# Designing a minibinder against a Catenulispora polyketide cyclase/dehydrase

A proline sits in a loop of the polyketide cyclase/dehydrase from Catenulispora, offering a binder both a nonpolar ring and a backbone carbonyl. Hydrophobic side chains and several acidic ones make up much of the surrounding site. This post follows a 66-residue minibinder as a script tried mutations in it. Every structure and every effect on binding was computed with a model, and none was measured.

Target sequence: MWDYEFSATAEVTPHAVWTLWADPLGWHAWNDGVGEVELHGPFAAGTAFTMTPPGEDTIHMTITEVVPNQAWIDVCEVPGMLITTHHLIEDLGGGRTKVTYRTEITGEAADEVGPEIGPQICADFPDVVTKLLAVAASA

Starting binder: VKYKKSNRPVKPSQKAYVRWLRRAYGIPGEEEEESLEIEDDVVAFFERKGSPEALAAFLIFIRRFR

A model of the two together, with the target as the first chain:
């Protein structure tokens, strides 16, 4: 298995963060890696969605879990690997919230291939989390 | 899904995955600077095995993780 996570805290409510996640049309405001997003159903478990970063091929993913104001999870499956990304809210109390992005790469290829591709997949997590919290704070 | 040949080279971070696929599925060939030949070998293998889902996933993967 290969894994990586990044977390940050801010003076925002869990709901302020959740509202931004649950609105894919608005993701471009805090995520520079999101070009075109298409959701093939509601923002809910079982829904397929795509992202087409600028100048790149389309990525296909499936939402596997949605817990309002707490978490959502997606997966991207390729031969030999499953790439799972967790998006987590922790209410710290006192008007403070911790947001975590965590990716896990599992499967037969994960130990050999994960160290090569994982850092590239997760490279923007600090910027994305920081911008998400900044936008949530300005709401 | 109809395969279209790509002119984009395999990224350095994807070479380990191509190597893993070649070993795991017994796909002949060596890693080359001409990444189009590597892609062609893998495509031909998955087409012969009749795994269109695996081929589609491979093509998406090899072209694009950032």
């Amino acid at each position: 298995m290969w894994d990586y996570e990044f977390s940050a805290t801010a003076e925002v409510t869990p709901h302020a963060v959740w509202t931004l996640w649950a609105d894919p049309l608005g993701w471009h405001a805090w995520n520079d890696g999101v070009g075109e997003v298409e959701l093939h159903g509601p923002f809910a478990a079982g829904t397929a969605f795509t992202m087409t970063p600028p100048g790149e091929d389309t990525i296909h993913m499936t939402i596997t879990e949605v817990v309002p104001n707490q978490a959502w999870i997606d997966v991207c499956e390729v031969p030999g690997m499953l790439i799972t990304t967790h998006h987590l809210i922790e209410d710290l109390g006192g008007g403070r919230t911790k947001v975590t992005y965590r990716t896990e790469i599992t499967g037969e290829a994960a130990d050999e291939v994960g160290p090569e591709i994982g850092p590239q997949i997760c490279a923007d997590f600090p910027d994305v989390v920081t911008k998400l919290l900044a936008v949530a704070a300005s709401a | 899904v109809k395969y279209k040949k790509s002119n984009r080279p395999v990224k350095p971070s994807q070479k380990a995955y191509v190597r893993w696929l070649r070993r795991a599925y017994g796909i002949p060939g060596e890693e080359e600077e001409e990444s189009l030949e590597i892609e062609d070998d893998v495509v031909a293998f998955f087409e012969r095995k009749g795994s269109p889902e695996a081929l589609a996933a491979f093509l998406i993967f090899i072209r694009r993780f950032r």

The binder met the target mainly through two helices. On helix 1, Y17 and W20 lay against that proline, the target's P79, while R23 paired with target E112. On helix 4, F61 touched target V78, M81 and I117, and F65 touched target I121. Each variant was built from the best design so far, the parent sequence, and compared with it. Mutations were carried forward only when a variant became the new parent.

## Helix 1 and the scaffold behind it

The first variant changed K to T at position 11, A to I at position 16 and W to R at position 20. K11 had no steady partner, A16 touched target V113 and E116, and W20 spread across target P79, G80, E108, A109, E112 and V113. The modelled interface deteriorated, and the binder could no longer be placed reliably. Losing tryptophan's broad ring is a plausible cause, though that mutation was not tested alone.

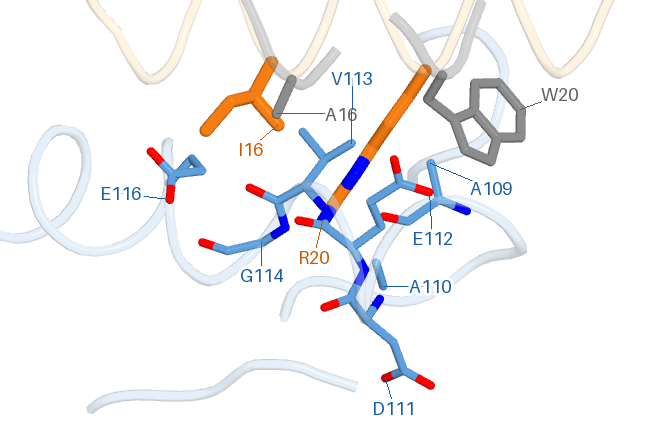
W to R at position 20 and A to I at position 16, overlaid on the parent's pose near target A109, E112, V113 and E116, with old side chains gray, new ones orange and target residues blue. Each close-up shows one of several predicted models, with close polar atoms joined by dashes; only those that persist from model to model count as bonds in the text.

Next came Q to V at position 14 and E to D at position 34, where neither old residue held a contact with the target. The predicted gain was large, and this variant became the parent sequence. The new residues also stayed off the target, but binder I60 picked up target P79, binder F61 reached target V113, and binder S13 traded a hydrogen bond to target Q120 for contact with target E116. The mutations may have subtly reseated the helices, although the contacts do not show how.

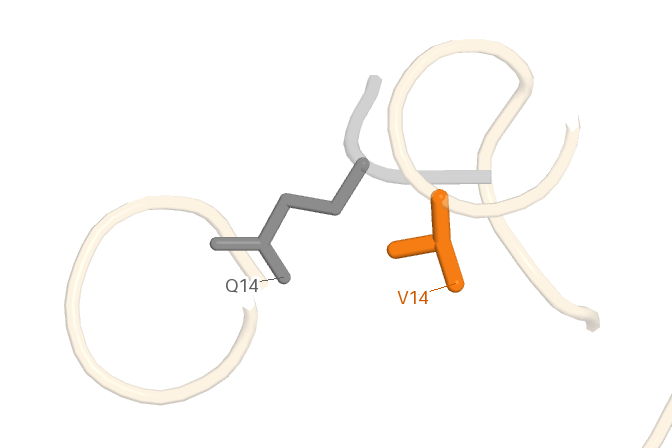
Q to V at position 14, with no target residue close enough to draw.

## The acidic rim and the hydrophobic center

A to K at position 24 was paired with R to G at position 63. A24 had no regular partner, while R63 rested on target D57. Predicted affinity decreased sharply. K24 formed a salt bridge with target E108, but G63 only grazed target D57. Glycine tends to destabilize helices, which may have outweighed the new charge pair.

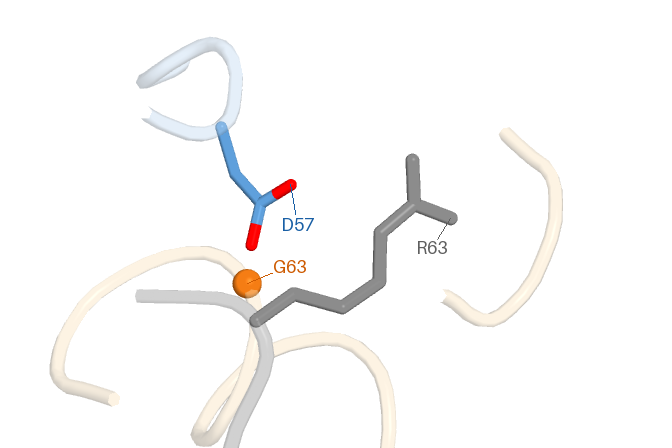
R to G at position 63, beside target D57.

Another variant combined R to L at position 23 with F to Y at position 61. R23 had formed the salt bridge to target E112, and F61 had nestled among target V78, M81, V113 and I117. The result was a large predicted loss. L23 had no lasting contact, and Y61 kept only target M81 and I117. Both the missing charge and a hydroxyl in nonpolar surroundings could have contributed.

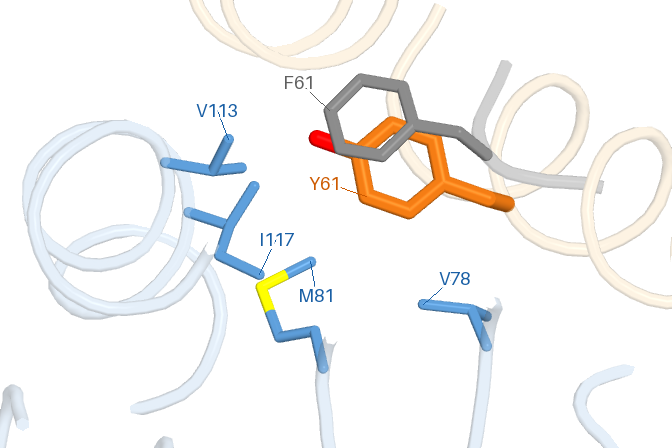
F to Y at position 61, among target V78, M81, V113 and I117.

Three residues with no steady hold on the target then changed together: A to E at position 24, S to N at position 51 and L to E at position 59. The modelled interface deteriorated markedly. N51 and E59 remained clear of the target, whereas E24 sat close to target E108, making repulsion between the acids a reasonable suspect.

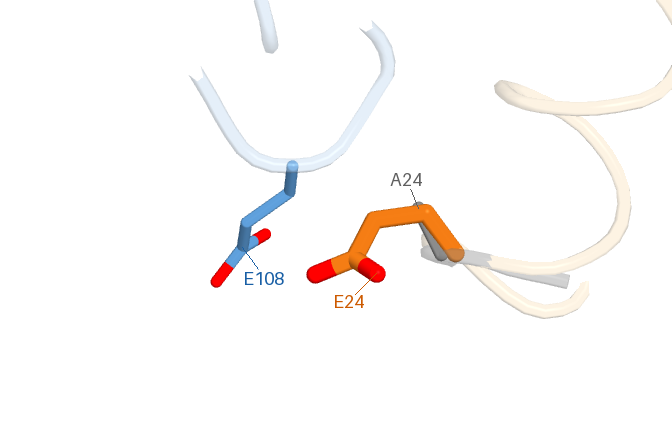
A to E at position 24, near target E108.

On helix 4, the script tried F to P at position 61, R to E at position 63 and R to A at position 64. The old residues touched the target's hydrophobic center, its D57 and its I59, respectively. Predicted affinity fell steeply. P61 touched only target V78, E63 put a negative charge beside target D57, and A64 still met target I59. Proline probably disturbed the helix as well as removing an aromatic ring, and repulsion may have added to the cost.

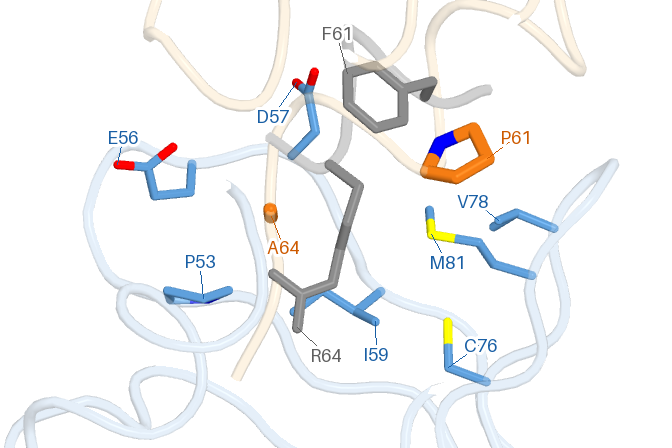
F to P at position 61 and R to A at position 64, with target residues including D57, I59, V78 and M81.

P to N at position 12 came with R to N at position 23, replacing a proline that skimmed target E116 and the arginine paired with target E112. A large predicted loss followed. N12 skimmed the same glutamate, while N23 had no stable partner. As with leucine at position 23, the missing salt bridge was a likely contributor.

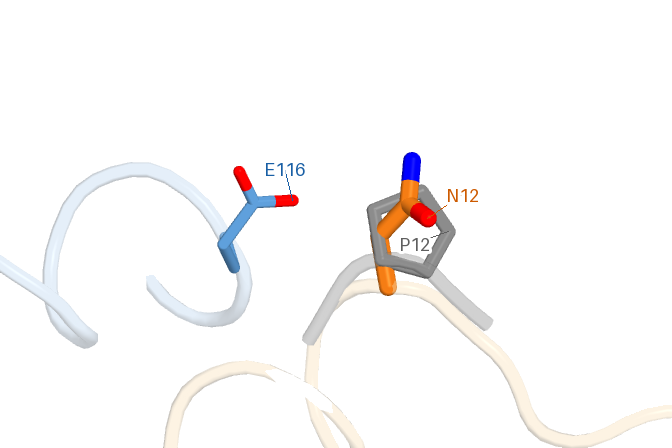
P to N at position 12, near target E116.

## Around the proline loop and the target's helix

A to L at position 57 and R to V at position 63 altered residues resting on target P79 and D57, respectively. The modelled interface deteriorated substantially. L57 touched target V78 and P79, and V63 stayed on target D57, but binder I60 came off the proline. The bulkier leucine may have wedged the helix away, and valine could not complement the aspartate's charge.

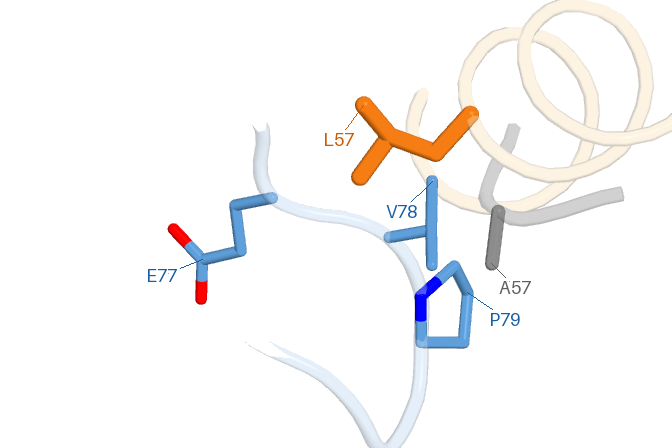
A to L at position 57 near target E77, V78 and P79, with the parent overlaid on the variant's pose.

The next pair was S to A at position 13 and E to V at position 37. S13 lay against target E116, and E37 sat in a loop with no steady target contact. Predicted affinity decreased greatly. A13 kept the serine's contact, while elsewhere some interactions formed and binder I60, F61 and F65 each lost some hydrophobic packing. Nothing at the mutated positions clearly explains the result.

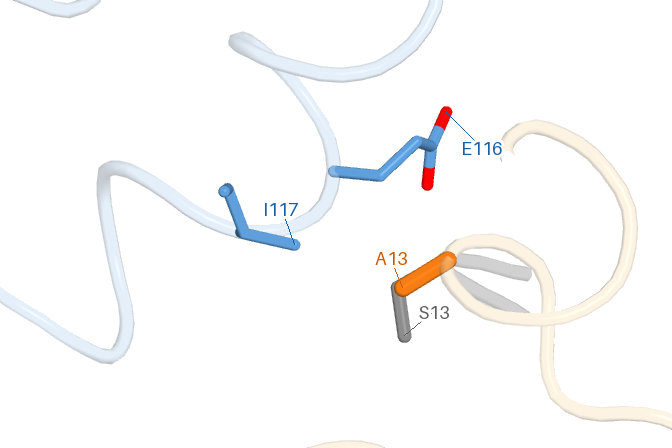
S to A at position 13, beside target E116 and I117.

S to N at position 13, A to N at position 16 and F to L at position 65 were tried together. S13 had touched target E116, A16 target V113, and F65 target I83, I117 and I121. The predicted loss was large. The binder shifted, with N13 and L65 meeting target Q120 and N16 meeting target E116. New hydrogen bonds involving the backbone apparently did not make up for the hydrophobic packing lost in the move.

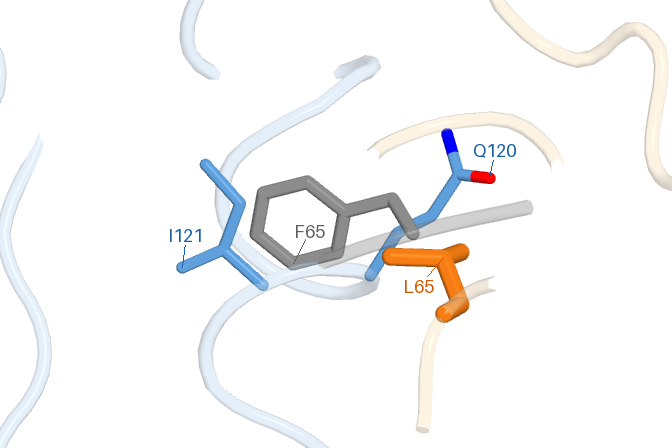
F to L at position 65 near target Q120 and I121, with the parent overlaid on the variant's pose.

Another variant changed P to H at position 12, W to N at position 20 and R to V at position 64. P12 had brushed target E116, W20 had covered target P79, G80, E108 and A109, and R64 had leaned on target I59. The modelled interface deteriorated severely, leaving no dependable placement for the binder. The earlier variant lacking W20 could not be placed either, suggesting that its ring anchors helix 1.

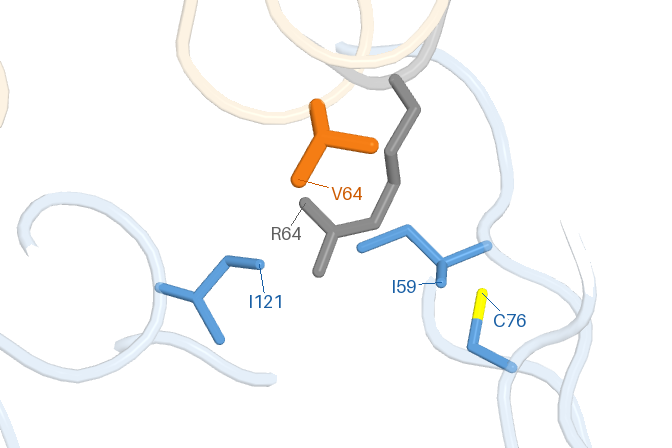
R to V at position 64, with target I59, C76 and I121.

A to E at position 24 and R to V at position 64 then reappeared as a pair, replacing an alanine without a partner and the arginine on target I59. Predicted affinity dropped considerably. E24 again approached target E108, and V64 left target I59 for a backbone hydrogen bond with target Q120. Charge repulsion and valine's short reach are both plausible causes.

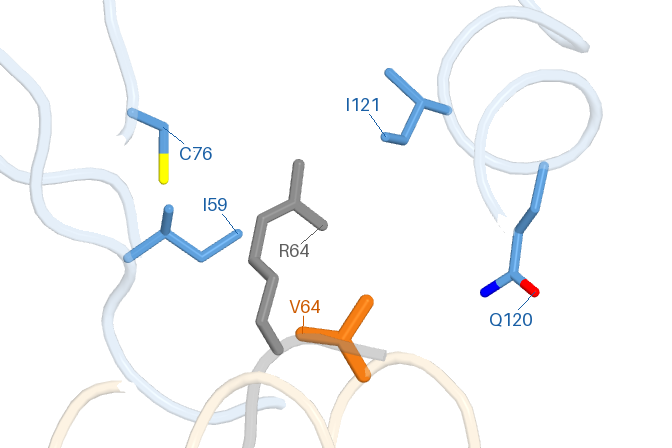
R to V at position 64, with target I59, C76, Q120 and I121.

The following variant carried S to H at position 13, Y to K at position 17 and A to F at position 57. S13 had touched target E116 and A57 target P79. Y17 had hydrogen-bonded to that proline's backbone while lying against target V78, M81 and V113. There was a large predicted loss, and the binding geometry became uncertain. Lysine is probably a poor substitute for tyrosine's ring and hydroxyl, though crowding at position 57 could also have mattered.

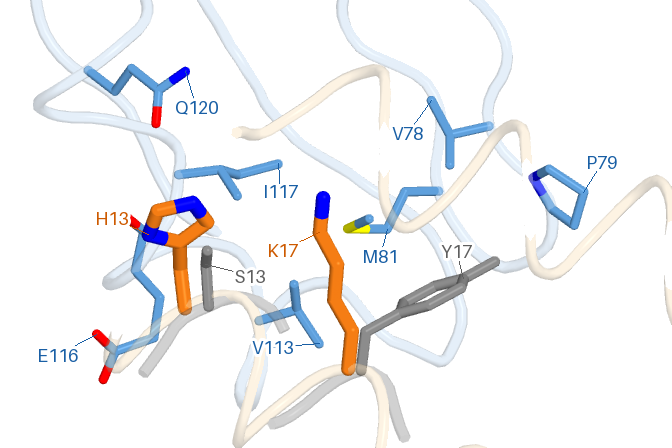
Y to K at position 17 and S to H at position 13, overlaid on the parent's pose near target P79, M81, V113 and E116.

## Helix 2 and the length of helix 4

E to I at position 33, S to G at position 35 and L to E at position 59 all replaced residues without a persistent target contact. The modelled interface improved, and this variant became the parent sequence. The new residues did not engage the target either. Binder R66 gained a salt bridge to target D57 while binder R19 lost one to target E112, so the benefit was presumably indirect. E59 had also appeared in an earlier losing variant, a reminder that a shared outcome says little about any one mutation.

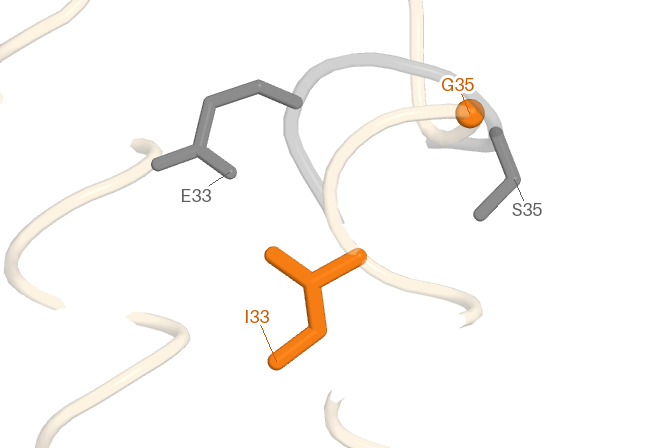
E to I at position 33 and S to G at position 35, with the parent overlaid on the variant's pose and no target residue close enough to draw.

From this parent came A to M at position 57 and R to Y at position 64. A57 had rested on target P79, and R64 on target I59 and C76. Predicted affinity decreased sharply. M57 touched target V78 instead, and Y64 only brushed target Q120. Position 57 again seemed short of room, and a rigid ring may have been unable to follow arginine's path.

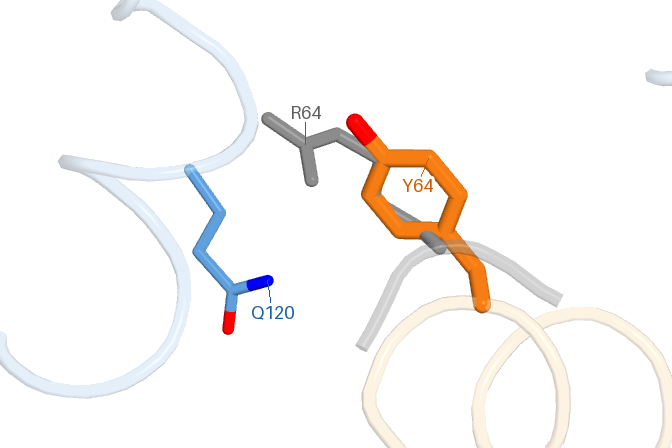
R to Y at position 64 near target Q120, with the parent overlaid on the variant's pose.

## The aromatic contacts and the binder's tail

Y to K at position 17 was then combined with F to L at position 65. Y17 had engaged the target's P79 backbone, M81 and V113, and F65 its I83, I117 and I121. The modelled interface deteriorated greatly, and no trustworthy pose emerged. Both variants with K17 ended this way, which points toward the tyrosine without isolating it.

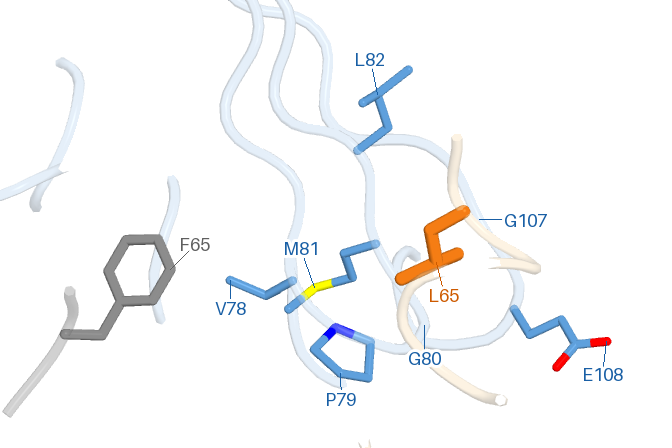
F to L at position 65, overlaid on the parent's pose, with target residues including V78, P79, M81 and E108.

S to Y at position 13, R to K at position 23 and F to T at position 65 changed the residues facing target E116, target E112 and the target's isoleucines, respectively. Predicted affinity was essentially unchanged. Y13 lay across target E116, I117 and Q120 and hydrogen-bonded to target D57. K23 preserved the salt bridge, while T65 made only glancing contacts. The tyrosine's added interactions may have offset those lost with the phenylalanine.

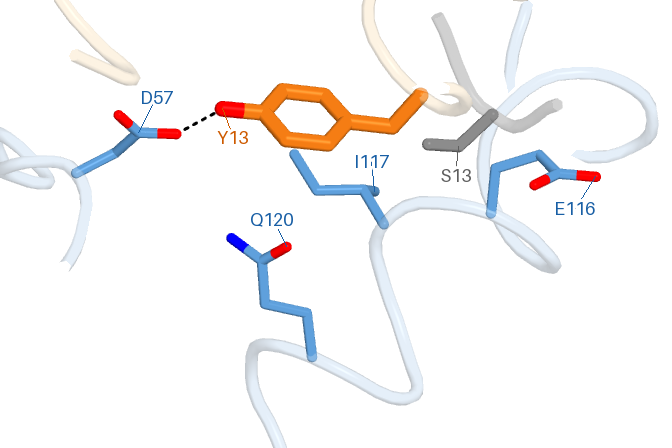
S to Y at position 13, with target D57, E116, I117 and Q120.

A to S at position 57, R to M at position 64 and R to H at position 66 were also tried together. A57 had touched target P79, R64 had lain on target I59 and C76, and R66 had paired with target D57. The modelled interface held roughly steady, and the parent was retained. S57 stayed on the proline, M64 met target C76 and V78, and H66 grazed target E56. This suggests that a long, flexible side chain mattered more than charge at position 64, and that the terminal salt bridge was dispensable here.

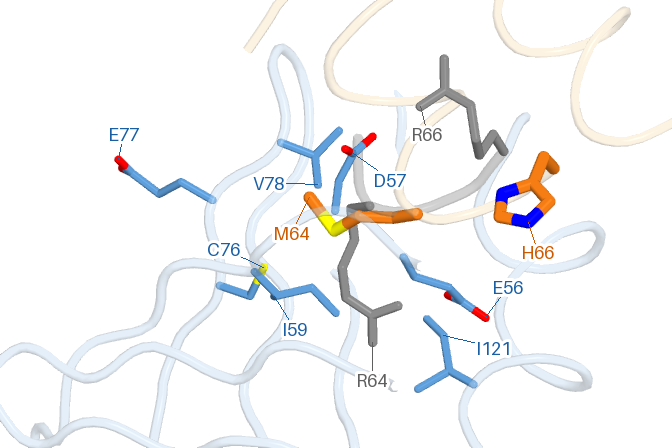
R to M at position 64 and R to H at position 66, with target residues including E56, D57, I59, C76 and V78.

## The interface as a whole

The best design carried Q to V at position 14, E to I at position 33, E to D at position 34, S to G at position 35 and L to E at position 59. Its interface was confidently modelled and its predicted gain over the start was large, although none of these residues made steady contact with the target.

Final binder: VKYKKSNRPVKPSVKAYVRWLRRAYGIPGEEEIDGLEIEDDVVAFFERKGSPEALAAFEIFIRRFR

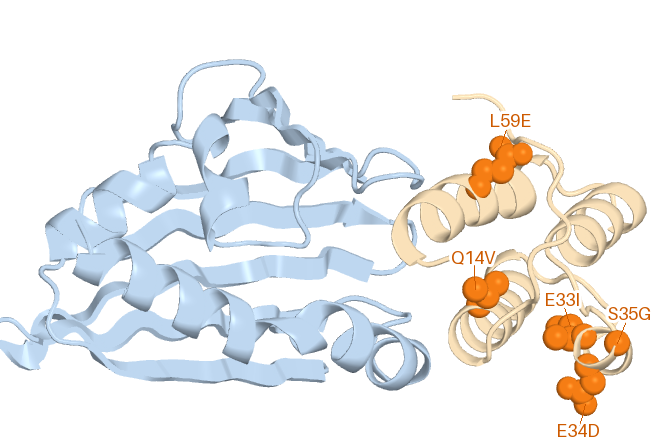
The whole final complex, with the target pale blue, the binder pale orange and side chains that differ from the start shown as orange spheres.

Because mutations always came in groups, the preferences at each position are inferences. On helix 1, the predictions favor aromatic rings around target P79: a tyrosine at binder position 17 to hydrogen-bond to its backbone, and a tryptophan at 20 to span the neighboring loops. They also favor a positive charge, arginine or lysine, at position 23 opposite target E112.

On helix 4, the predictions favor a small residue at 57, hydrophobic packing from I60 on target V78 and P79, and phenylalanine at 61 in the hydrophobic center. A long, flexible side chain suits position 64. Phenylalanine at 65 covers the target's isoleucines, and it was replaced without a predicted loss only in the variant carrying Y13.

The changes to avoid are those that accompanied predicted losses: removing the rings at binder positions 17 and 20, a neutral residue at 23, bulk at 57, tyrosine or proline at 61, replacing R63, and placing acids beside target E108 or D57. The predictions favor keeping this contact face intact and tuning the scaffold that holds it.